# Fitting an antibody to a mycobacterial DUF1508 protein

How does an antibody hold a surface that mixes greasy side chains with polar backbone? Our target, a DUF1508 domain-containing protein from Mycobacterium, offers a phenylalanine on a glycine-flanked turn, beside strands and a helix. Covering such a site means finding nonpolar company for its rings while replacing hydrogen bonds lost to displaced water.

The target: MEIQLMRASEASPRFWNVDDGKGRRWTVRSTGFGGHVILNSRGQVVSTSGATGRRILAAVRQITVR

The starting antibody Fv: VH: QVQLVQSGAEVKKPGSSVKVSCKASGGTFDVNSISWVRQAPGQGLEWMGWINRDLDRTNYAQKFQGRVIITADESSNTAYMELNSLKSEDTAVYYCAKVVFSDIIRGGRIVLTLEVIWGQGTMVTVSS VL: DIVLTQTPLSLPVSLGDQASISCRSSQSLLDNFGETYLHWYLQKPGQSPKLLIYKVSNRASGVPDRFSGSGSGTDFTLKISRVEAEDLGVYFCSQDVYHSPVTFGAGTKLELK

Modelled complex:
Amino acid sequence: MEIQLMRASEASPRFWNVDDGKGRRWTVRSTGFGGHVILNSRGQVVSTSGATGRRILAAVRQITVR
Amino acid sequence: QVQLVQSGAEVKKPGSSVKVSCKASGGTFDVNSISWVRQAPGQGLEWMGWINRDLDRTNYAQKFQGRVIITADESSNTAYMELNSLKSEDTAVYYCAKVVFSDIIRGGRIVLTLEVIWGQGTMVTVSS
Amino acid sequence: DIVLTQTPLSLPVSLGDQASISCRSSQSLLDNFGETYLHWYLQKPGQSPKLLIYKVSNRASGVPDRFSGSGSGTDFTLKISRVEAEDLGVYFCSQDVYHSPVTFGAGTKLELK
Repeated sequence: MEIQLMRASEASPRFWNVDDGKGRRWTVRSTGFGGHVILNSRGQVVSTSGATGRRILAAVRQITVR
Repeated sequence: QVQLVQSGAEVKKPGSSVKVSCKASGGTFDVNSISWVRQAPGQGLEWMGWINRDLDRTNYAQKFQGRVIITADESSNTAYMELNSLKSEDTAVYYCAKVVFSDIIRGGRIVLTLEVIWGQGTMVTVSS
Repeated sequence: DIVLTQTPLSLPVSLGDQASISCRSSQSLLDNFGETYLHWYLQKPGQSPKLLIYKVSNRASGVPDRFSGSGSGTDFTLKISRVEAEDLGVYFCSQDVYHSPVTFGAGTKLELK
């Protein structure tokens, strides 16, 4: 299993862009009630409990909020 | 089915603190992402903040910044809201709430739907 | 913060009437991605709020089709085509645009004449 490196950037306080450096892109959105959703580039929901979803969330956790 | 159950009513003196609990039960529901909203008697709803442990983020309304602490304990599936330096105007019903996103296939497309689950509310009365 | 102004604050009706409630925001609720984060809740006496409509016009699970939402930008409307006794209570609009703190309208009390 190769470990994919994900890069995240904060577009707004509750909106993040994530990419894998290989052309795949996602957005992570959190409402003011604390829930979140991961969408792929086609707007389809990505499971937050799957391997890809967990790597995306980990990338968001690691960015520094300024 | 999926429920948020909050701790019981409290009577507090000014200057003290209160810590309200919110336990999730049923299904795959958890407290990793919980919001807190309060409602003073006869008044509207006021958002206090949220925690999202999956994103390792907390966010508080500016009015409560420095007085509110929102936490979650995954092992007990319980979230907490602590409000410090209580004043009489903090008398309110305090609600926890959770957004649940789901997808539904319509016409070959995934459509994102939203539900919000609310706790039953906890009355906190601040009086001398 | 985004201010939501509801009108009317009180709406007396007879059962079977059509009801219409307005919510106006101080700023556009359209995000950079084409989504509009305006929601409607009903709170019955002694109960927690319940989501009715999310993102302007989408009915939440279990909400009857007599409830409909419309609007865009800063002006939004909730309509009830035929009011039933179970619809009485206080209606709140709410916004949770990703770059703003969550805010609520003051509420509209739907009550019998």

Structures and outcomes alike are computed, not measured, with changes in binding reflecting how a structure prediction model scores each interface. Numbering is sequential along each chain. Antibody residues are marked heavy or light, and the baseline is the best design so far.

## 1. Heavy S35Y/W50N

Heavy S35Y/W50N is a poorer predicted binder than the start. In the baseline, heavy Ser35 in CDR-H1 hydrogen-bonds to the backbone of target Phe33, while heavy Trp50 in CDR-H2 lies against target Phe33 and Gly34. The variant cannot be placed reliably. Tyrosine may crowd the turn, or asparagine may leave it uncovered.

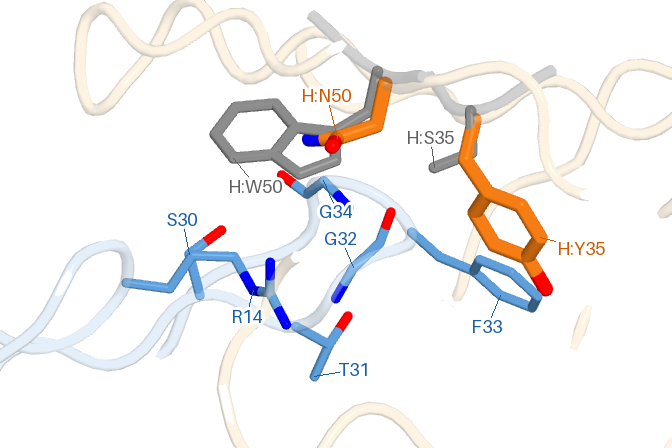
Heavy S35Y/W50N is laid onto the earlier pose near target Gly32, Phe33 and Gly34, with old side chains gray, new ones orange and target residues blue. Only one of the repeated predictions is pictured each time, with dashes for its possible hydrogen bonds; the discussion ignores those that don't recur across predictions.

## 2. Heavy D56G

Heavy D56G gives a better predicted binder and becomes the baseline. The CDR-H2 aspartate rests against target Arg61, whereas glycine only grazes that helix. Its neighbor, heavy Leu55, trades contact with target Val60 for a backbone hydrogen bond to target Thr64, and heavy Asp103 gains one to the backbone of target Val45. Glycine's flexibility plausibly lets the loop settle.

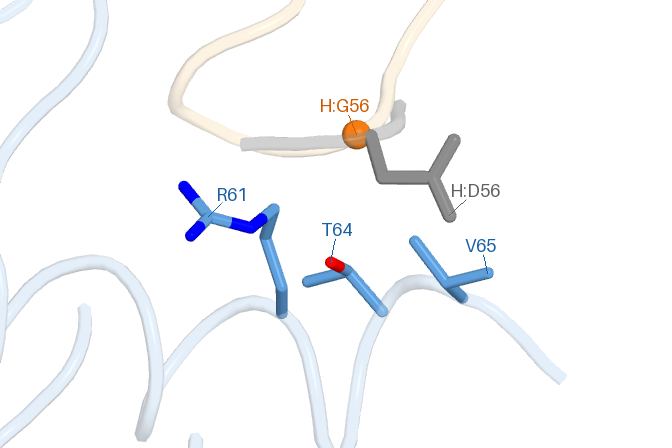
Heavy D56G is shown with target Arg61, Thr64 and Val65.

## 3. Heavy D54M

With heavy D54M, the design is far inferior by the score. Heavy Asp54, also in CDR-H2, hydrogen-bonds to target His36 and, through its backbone, to target Arg61. Methionine still touches target His36 and Leu57, but both bonds vanish. Nonpolar contact apparently cannot replace them.

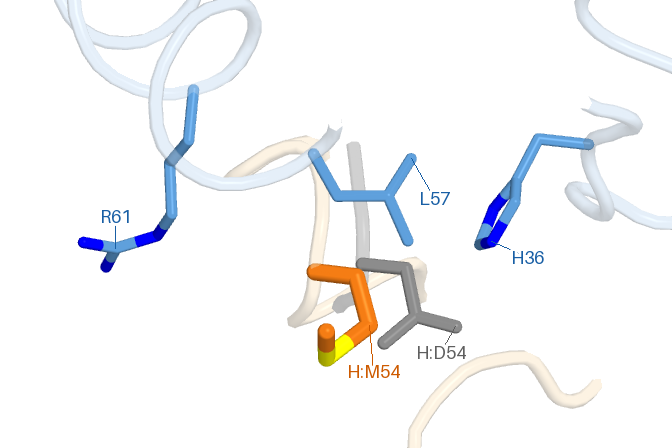
Heavy D54M appears beside target His36, Leu57 and Arg61.

## 4. Heavy N52Q / light D96I

Heavy N52Q / light D96I makes a much poorer predicted binder, with no dependable pose. Heavy Asn52 in CDR-H2 normally hydrogen-bonds to target His36 and the Gly34 backbone; light Asp96 in CDR-L3 bonds to target Thr31 and the Gly32 backbone. Glutamine may overreach, and isoleucine has no polar side chain to offer, but we cannot separate their effects.

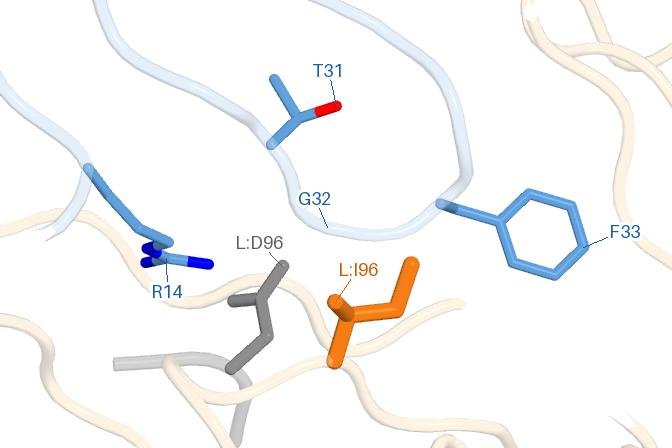
Light D96I is shown with target Arg14, Thr31, Gly32 and Phe33.

## 5. Heavy S35L / light D96R

By the score, heavy S35L / light D96R is greatly inferior. Both original residues sit against target Phe33, and both replacements are larger, with arginine also reversing the charge. Crowding is a reasonable guess, though the pose is too uncertain to confirm it.

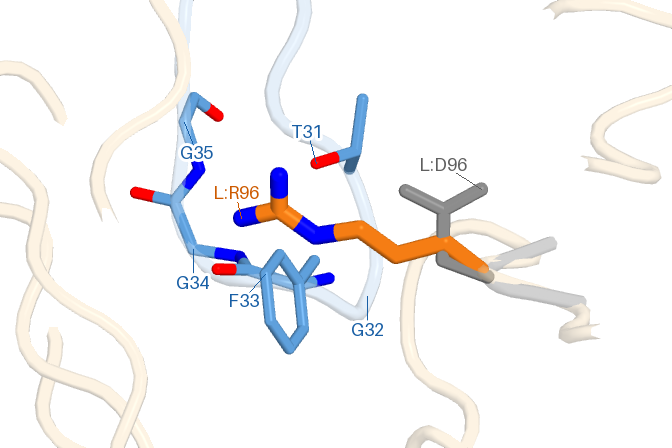
Light D96R is laid onto the earlier pose along target Thr31 through Gly35.

## 6. Heavy L55Q

Heavy L55Q yields a far poorer predicted binder. The CDR-H2 leucine nestles against target Trp16 and His36; with glutamine, the model finds no trustworthy arrangement. Those rings probably favor a hydrocarbon neighbor over an amide that must shed water.

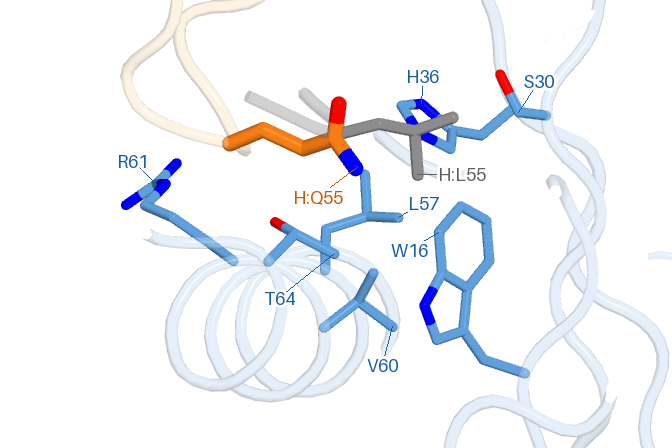
Heavy L55Q sits among target Trp16, His36, Val60 and Thr64.

## 7. Heavy N52Y/D54W

The heavy N52Y/D54W variant is inferior by a wide margin in the score. Two short polar residues, both hydrogen-bonded to target His36, become large aromatics, and the placement turns uncertain. The rings likely cannot fit or reproduce those bonds.

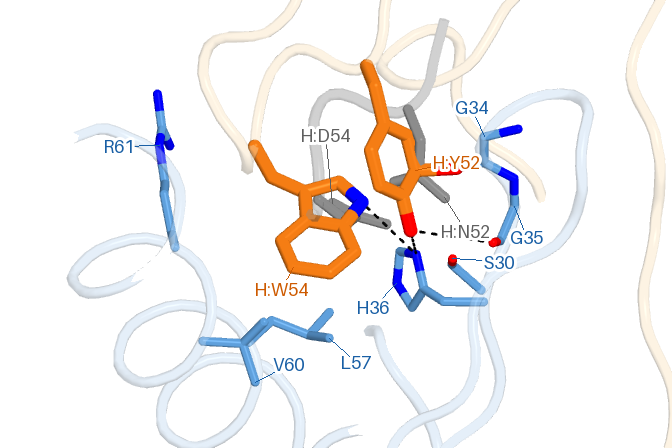
Heavy N52Y/D54W is shown near target Gly34, His36, Leu57 and Arg61.

## 8. Light D96H

Light D96H is about equal to the baseline as a predicted binder, so aspartate stays. Histidine loses the hydrogen bonds to target Thr31 and Gly32 but keeps contact with target Gly32 and Phe33. Those bonds, and the negative charge, therefore seem dispensable.

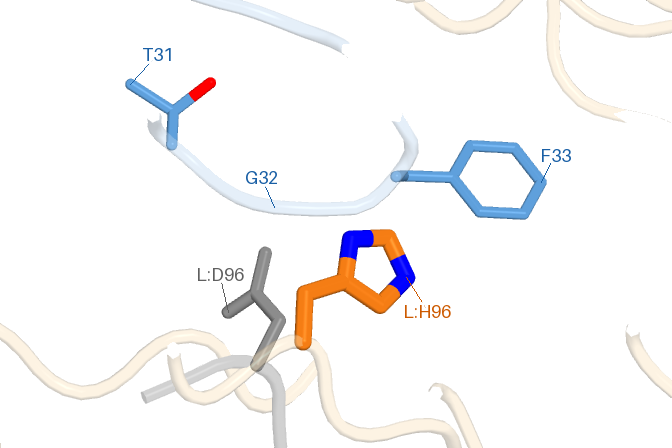
Light D96H appears with target Thr31, Gly32 and Phe33.

## 9. Heavy N52L/S102T

Heavy N52L/S102T is a much poorer predicted binder, without a credible pose. Leucine cannot make asparagine's bonds to target Gly34 and His36, while heavy Ser102 in CDR-H3 only brushes target Val45. That makes position 52 the likelier cause, though no variant changes it alone.

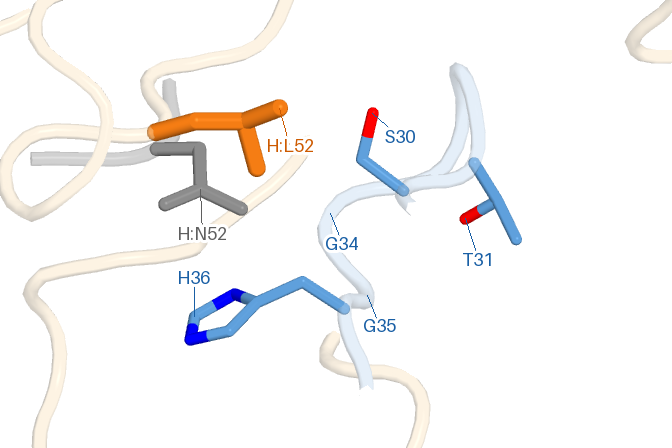
Heavy N52L is shown with target Gly34, Gly35 and His36.

## 10. Heavy A97L / light Y98K

Heavy A97L / light Y98K is level by the score and is not kept. At the base of CDR-H3, leucine touches target Phe33 as alanine does. In CDR-L3, lysine gives up tyrosine's contacts with target Arg14, Ser30 and Thr31. Either both changes are tolerated or their effects cancel.

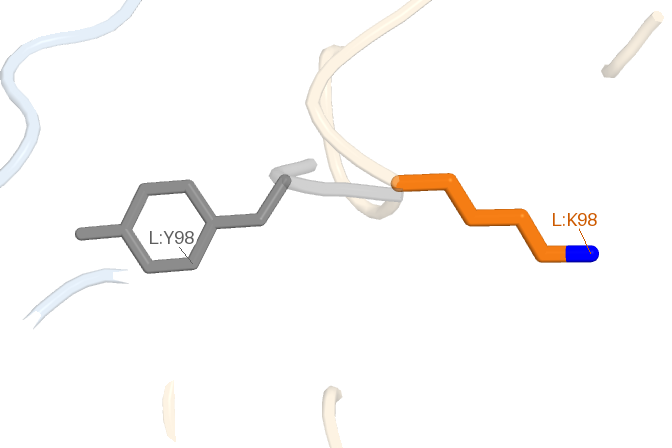
Light Y98K is shown with the old binder laid onto the new pose and no target residue close enough to draw.

## 11. Heavy S33L/W50Q

From heavy S33L/W50Q we get a far poorer predicted binder. Leucine in CDR-H1 presses on target Gly34, which serine scarcely reaches. Glutamine shifts tryptophan's backbone hydrogen bond from target Gly32 to Phe33 and loses the packing on that ring, as do heavy Ser35, Val37 and Trp47. Other residues move in, but the rearranged pocket seems a poor substitute.

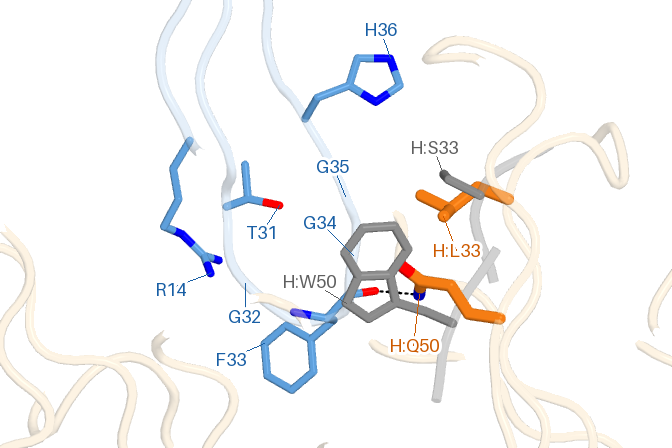
Heavy S33L/W50Q is shown along target Gly32, Phe33, Gly34 and His36.

## 12. Heavy L55M

Heavy L55M is inferior by the score. Methionine keeps leucine's contacts with target Trp16 and His36 and adds Val60, but the backbone bond to target Thr64 disappears, and two framework residues lose touch with target Phe33. It fares better than glutamine, suggesting that both nonpolar character and branched shape matter.

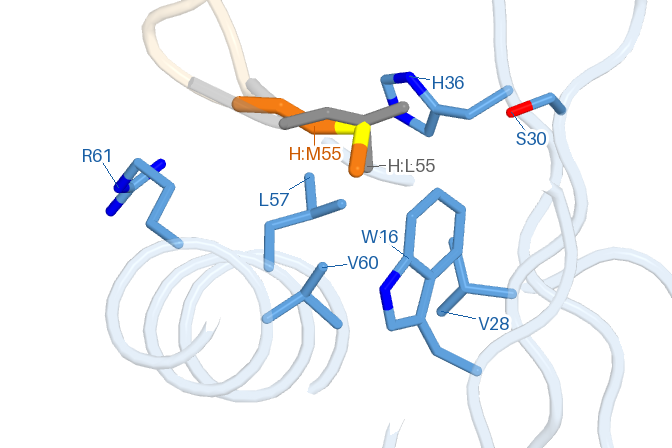
Heavy L55M lies among target Trp16, His36 and Val60.

## 13. Heavy G56R / light D96N

Heavy G56R / light D96N is a substantially poorer predicted binder, and its position on the target is unresolved. Arginine replaces the flexible glycine close to target Arg61, inviting repulsion. Since light position 96 tolerates histidine against the target's turn, arginine is the stronger suspect, though unproven.

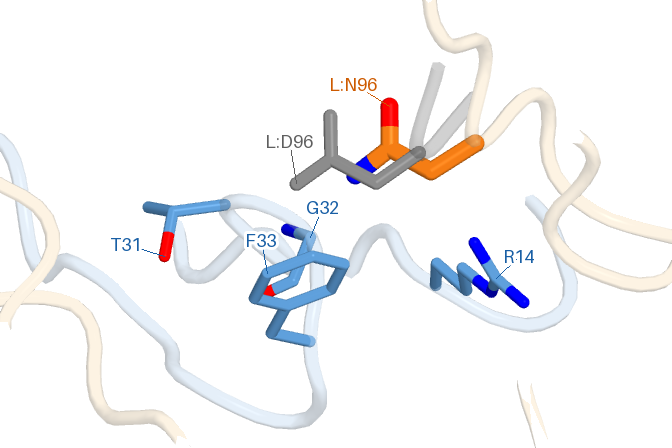
Light D96N is shown with target Arg14, Thr31, Gly32 and Phe33.

## 14. Heavy L55E / light E35N

The score makes heavy L55E / light E35N far inferior. Glutamate puts charge where leucine meets target Trp16 and His36, while asparagine cannot keep the CDR-L1 salt bridge to target Arg29. No reliable pose emerges. The earlier glutamine result suggests that position 55 could suffice to explain this.

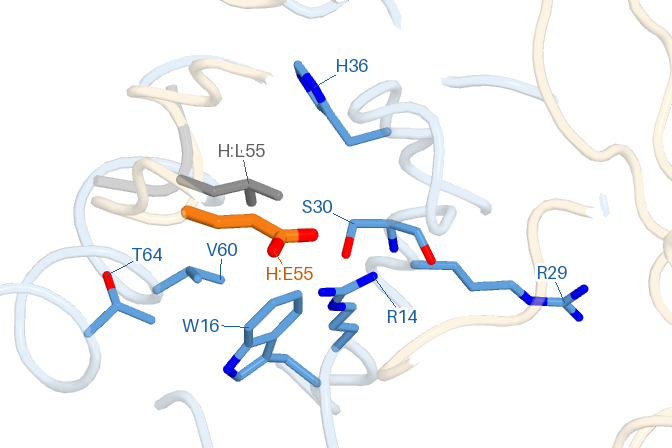
Heavy L55E is laid onto the earlier pose near target Trp16, His36, Val60 and Thr64.

## 15. Light E35D

As a predicted binder, light E35D roughly matches the baseline, and glutamate stays. The shorter acid still forms a salt bridge with target Arg29, and heavy Arg57 gains one with target Glu10, without evident benefit. Either acid seems able to reach its partner.

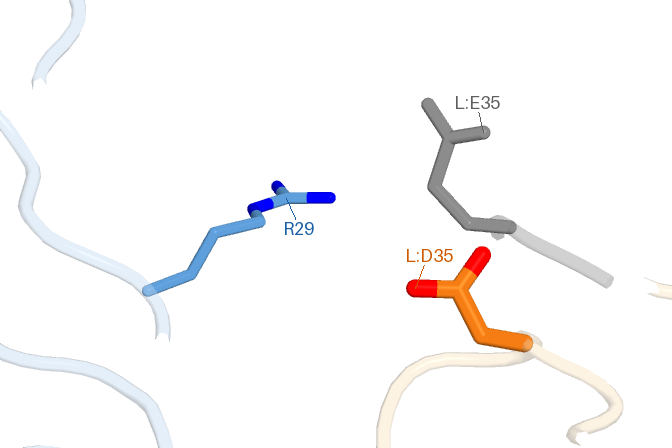
Light E35D appears with target Arg29.

## 16. Heavy L112V/E115D

Heavy L112V/E115D is far superior by the score and becomes the baseline. In CDR-H3, leucine only skims target Val37, Leu39 and Val45, whereas valine settles against Val45. Neither acid at heavy 115 has a lasting target contact. Heavy Val99 gains contact with target Gly35, and light Asp96 a hydrogen bond to the target Phe33 backbone. The shorter side chains may seat the loop better, but the credit belongs to the pair.

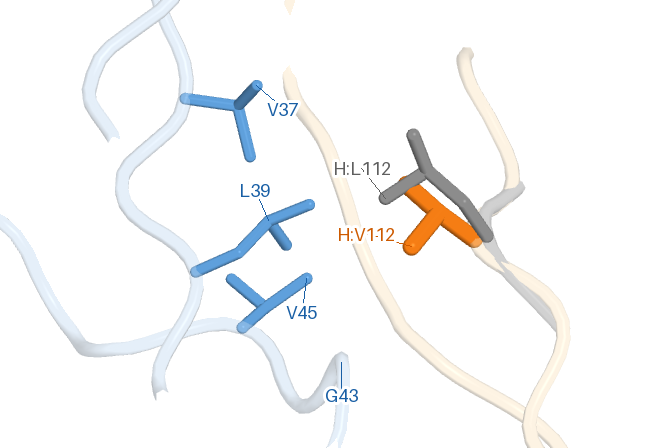
Heavy L112V is shown with target Val37, Leu39, Gly43 and Val45.

## 17. Heavy F101L

Against this baseline, heavy F101L is a much poorer predicted binder. The CDR-H3 phenylalanine spans target Thr31, His36 and Val37; leucine reaches only Val37. Heavy Trp50 also loses its bond to target Gly32, and a new salt bridge from light Asp96 to target Arg14 does not compensate. The ring's breadth appears to steady the interface.

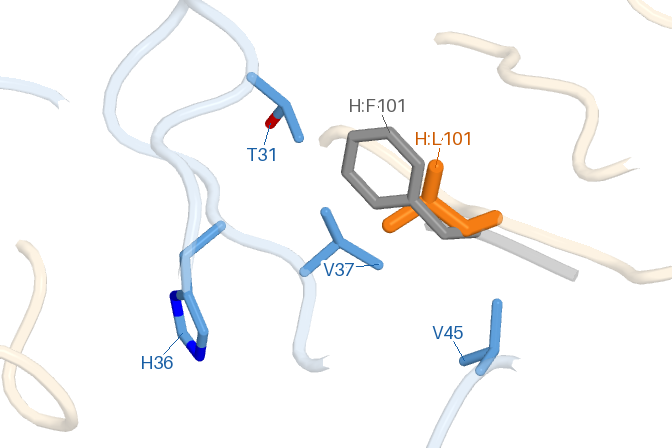
Heavy F101L is shown with target Thr31, His36, Val37 and Val45.

## 18. Heavy V116T

Heavy V116T is essentially tied by the score, so valine stays. This CDR-H3 valine touches target Phe33, while the similarly shaped but polar threonine makes no persistent contact. This part of the pocket seems to contribute little.

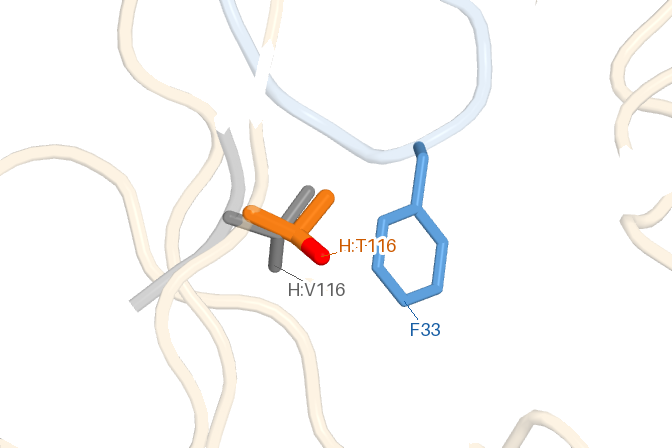
Heavy V116T appears beside target Phe33.

## What this target wants

The best design carries heavy D56G/L112V/E115D and is a far better predicted binder than the start, with a confidently modelled interface.

Its sequence: VH: QVQLVQSGAEVKKPGSSVKVSCKASGGTFDVNSISWVRQAPGQGLEWMGWINRDLGRTNYAQKFQGRVIITADESSNTAYMELNSLKSEDTAVYYCAKVVFSDIIRGGRIVVTLDVIWGQGTMVTVSS VL: DIVLTQTPLSLPVSLGDQASISCRSSQSLLDNFGETYLHWYLQKPGQSPKLLIYKVSNRASGVPDRFSGSGSGTDFTLKISRVEAEDLGVYFCSQDVYHSPVTFGAGTKLELK

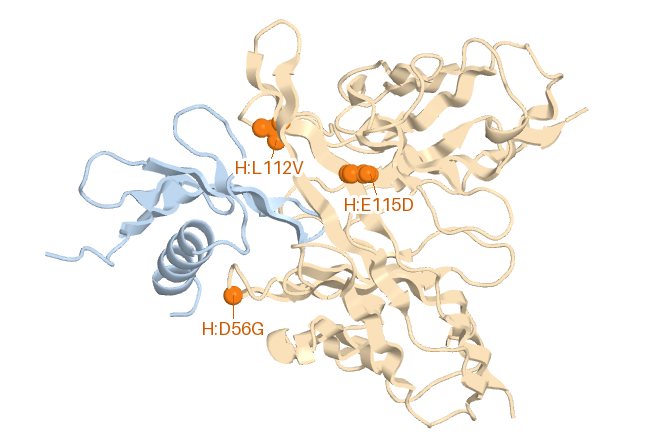
The whole final complex shows the target in pale blue, the binder in pale orange and side chains that differ from the start as orange spheres.

The predictions favor enclosing target Phe33 in a largely nonpolar pocket, with heavy Trp50 beside a small heavy Ser35, although those two are changed only in pairs. Around target His36, they favor short hydrogen-bonding side chains, heavy Asp54 and probably Asn52, together with a broad aromatic at heavy 101. Target Trp16 is best met by leucine at heavy 55, with glycine next door at 56 facing the helix. In CDR-H3, they favor heavy Val112, against target Val45, paired with Asp115.

There is some latitude for histidine at light 96, either acid at light 35 and threonine at heavy 116. The predictions argue against polar side chains at heavy 55, a smaller aliphatic at heavy 101, and trading the hydrogen bonds to target His36 for bulk.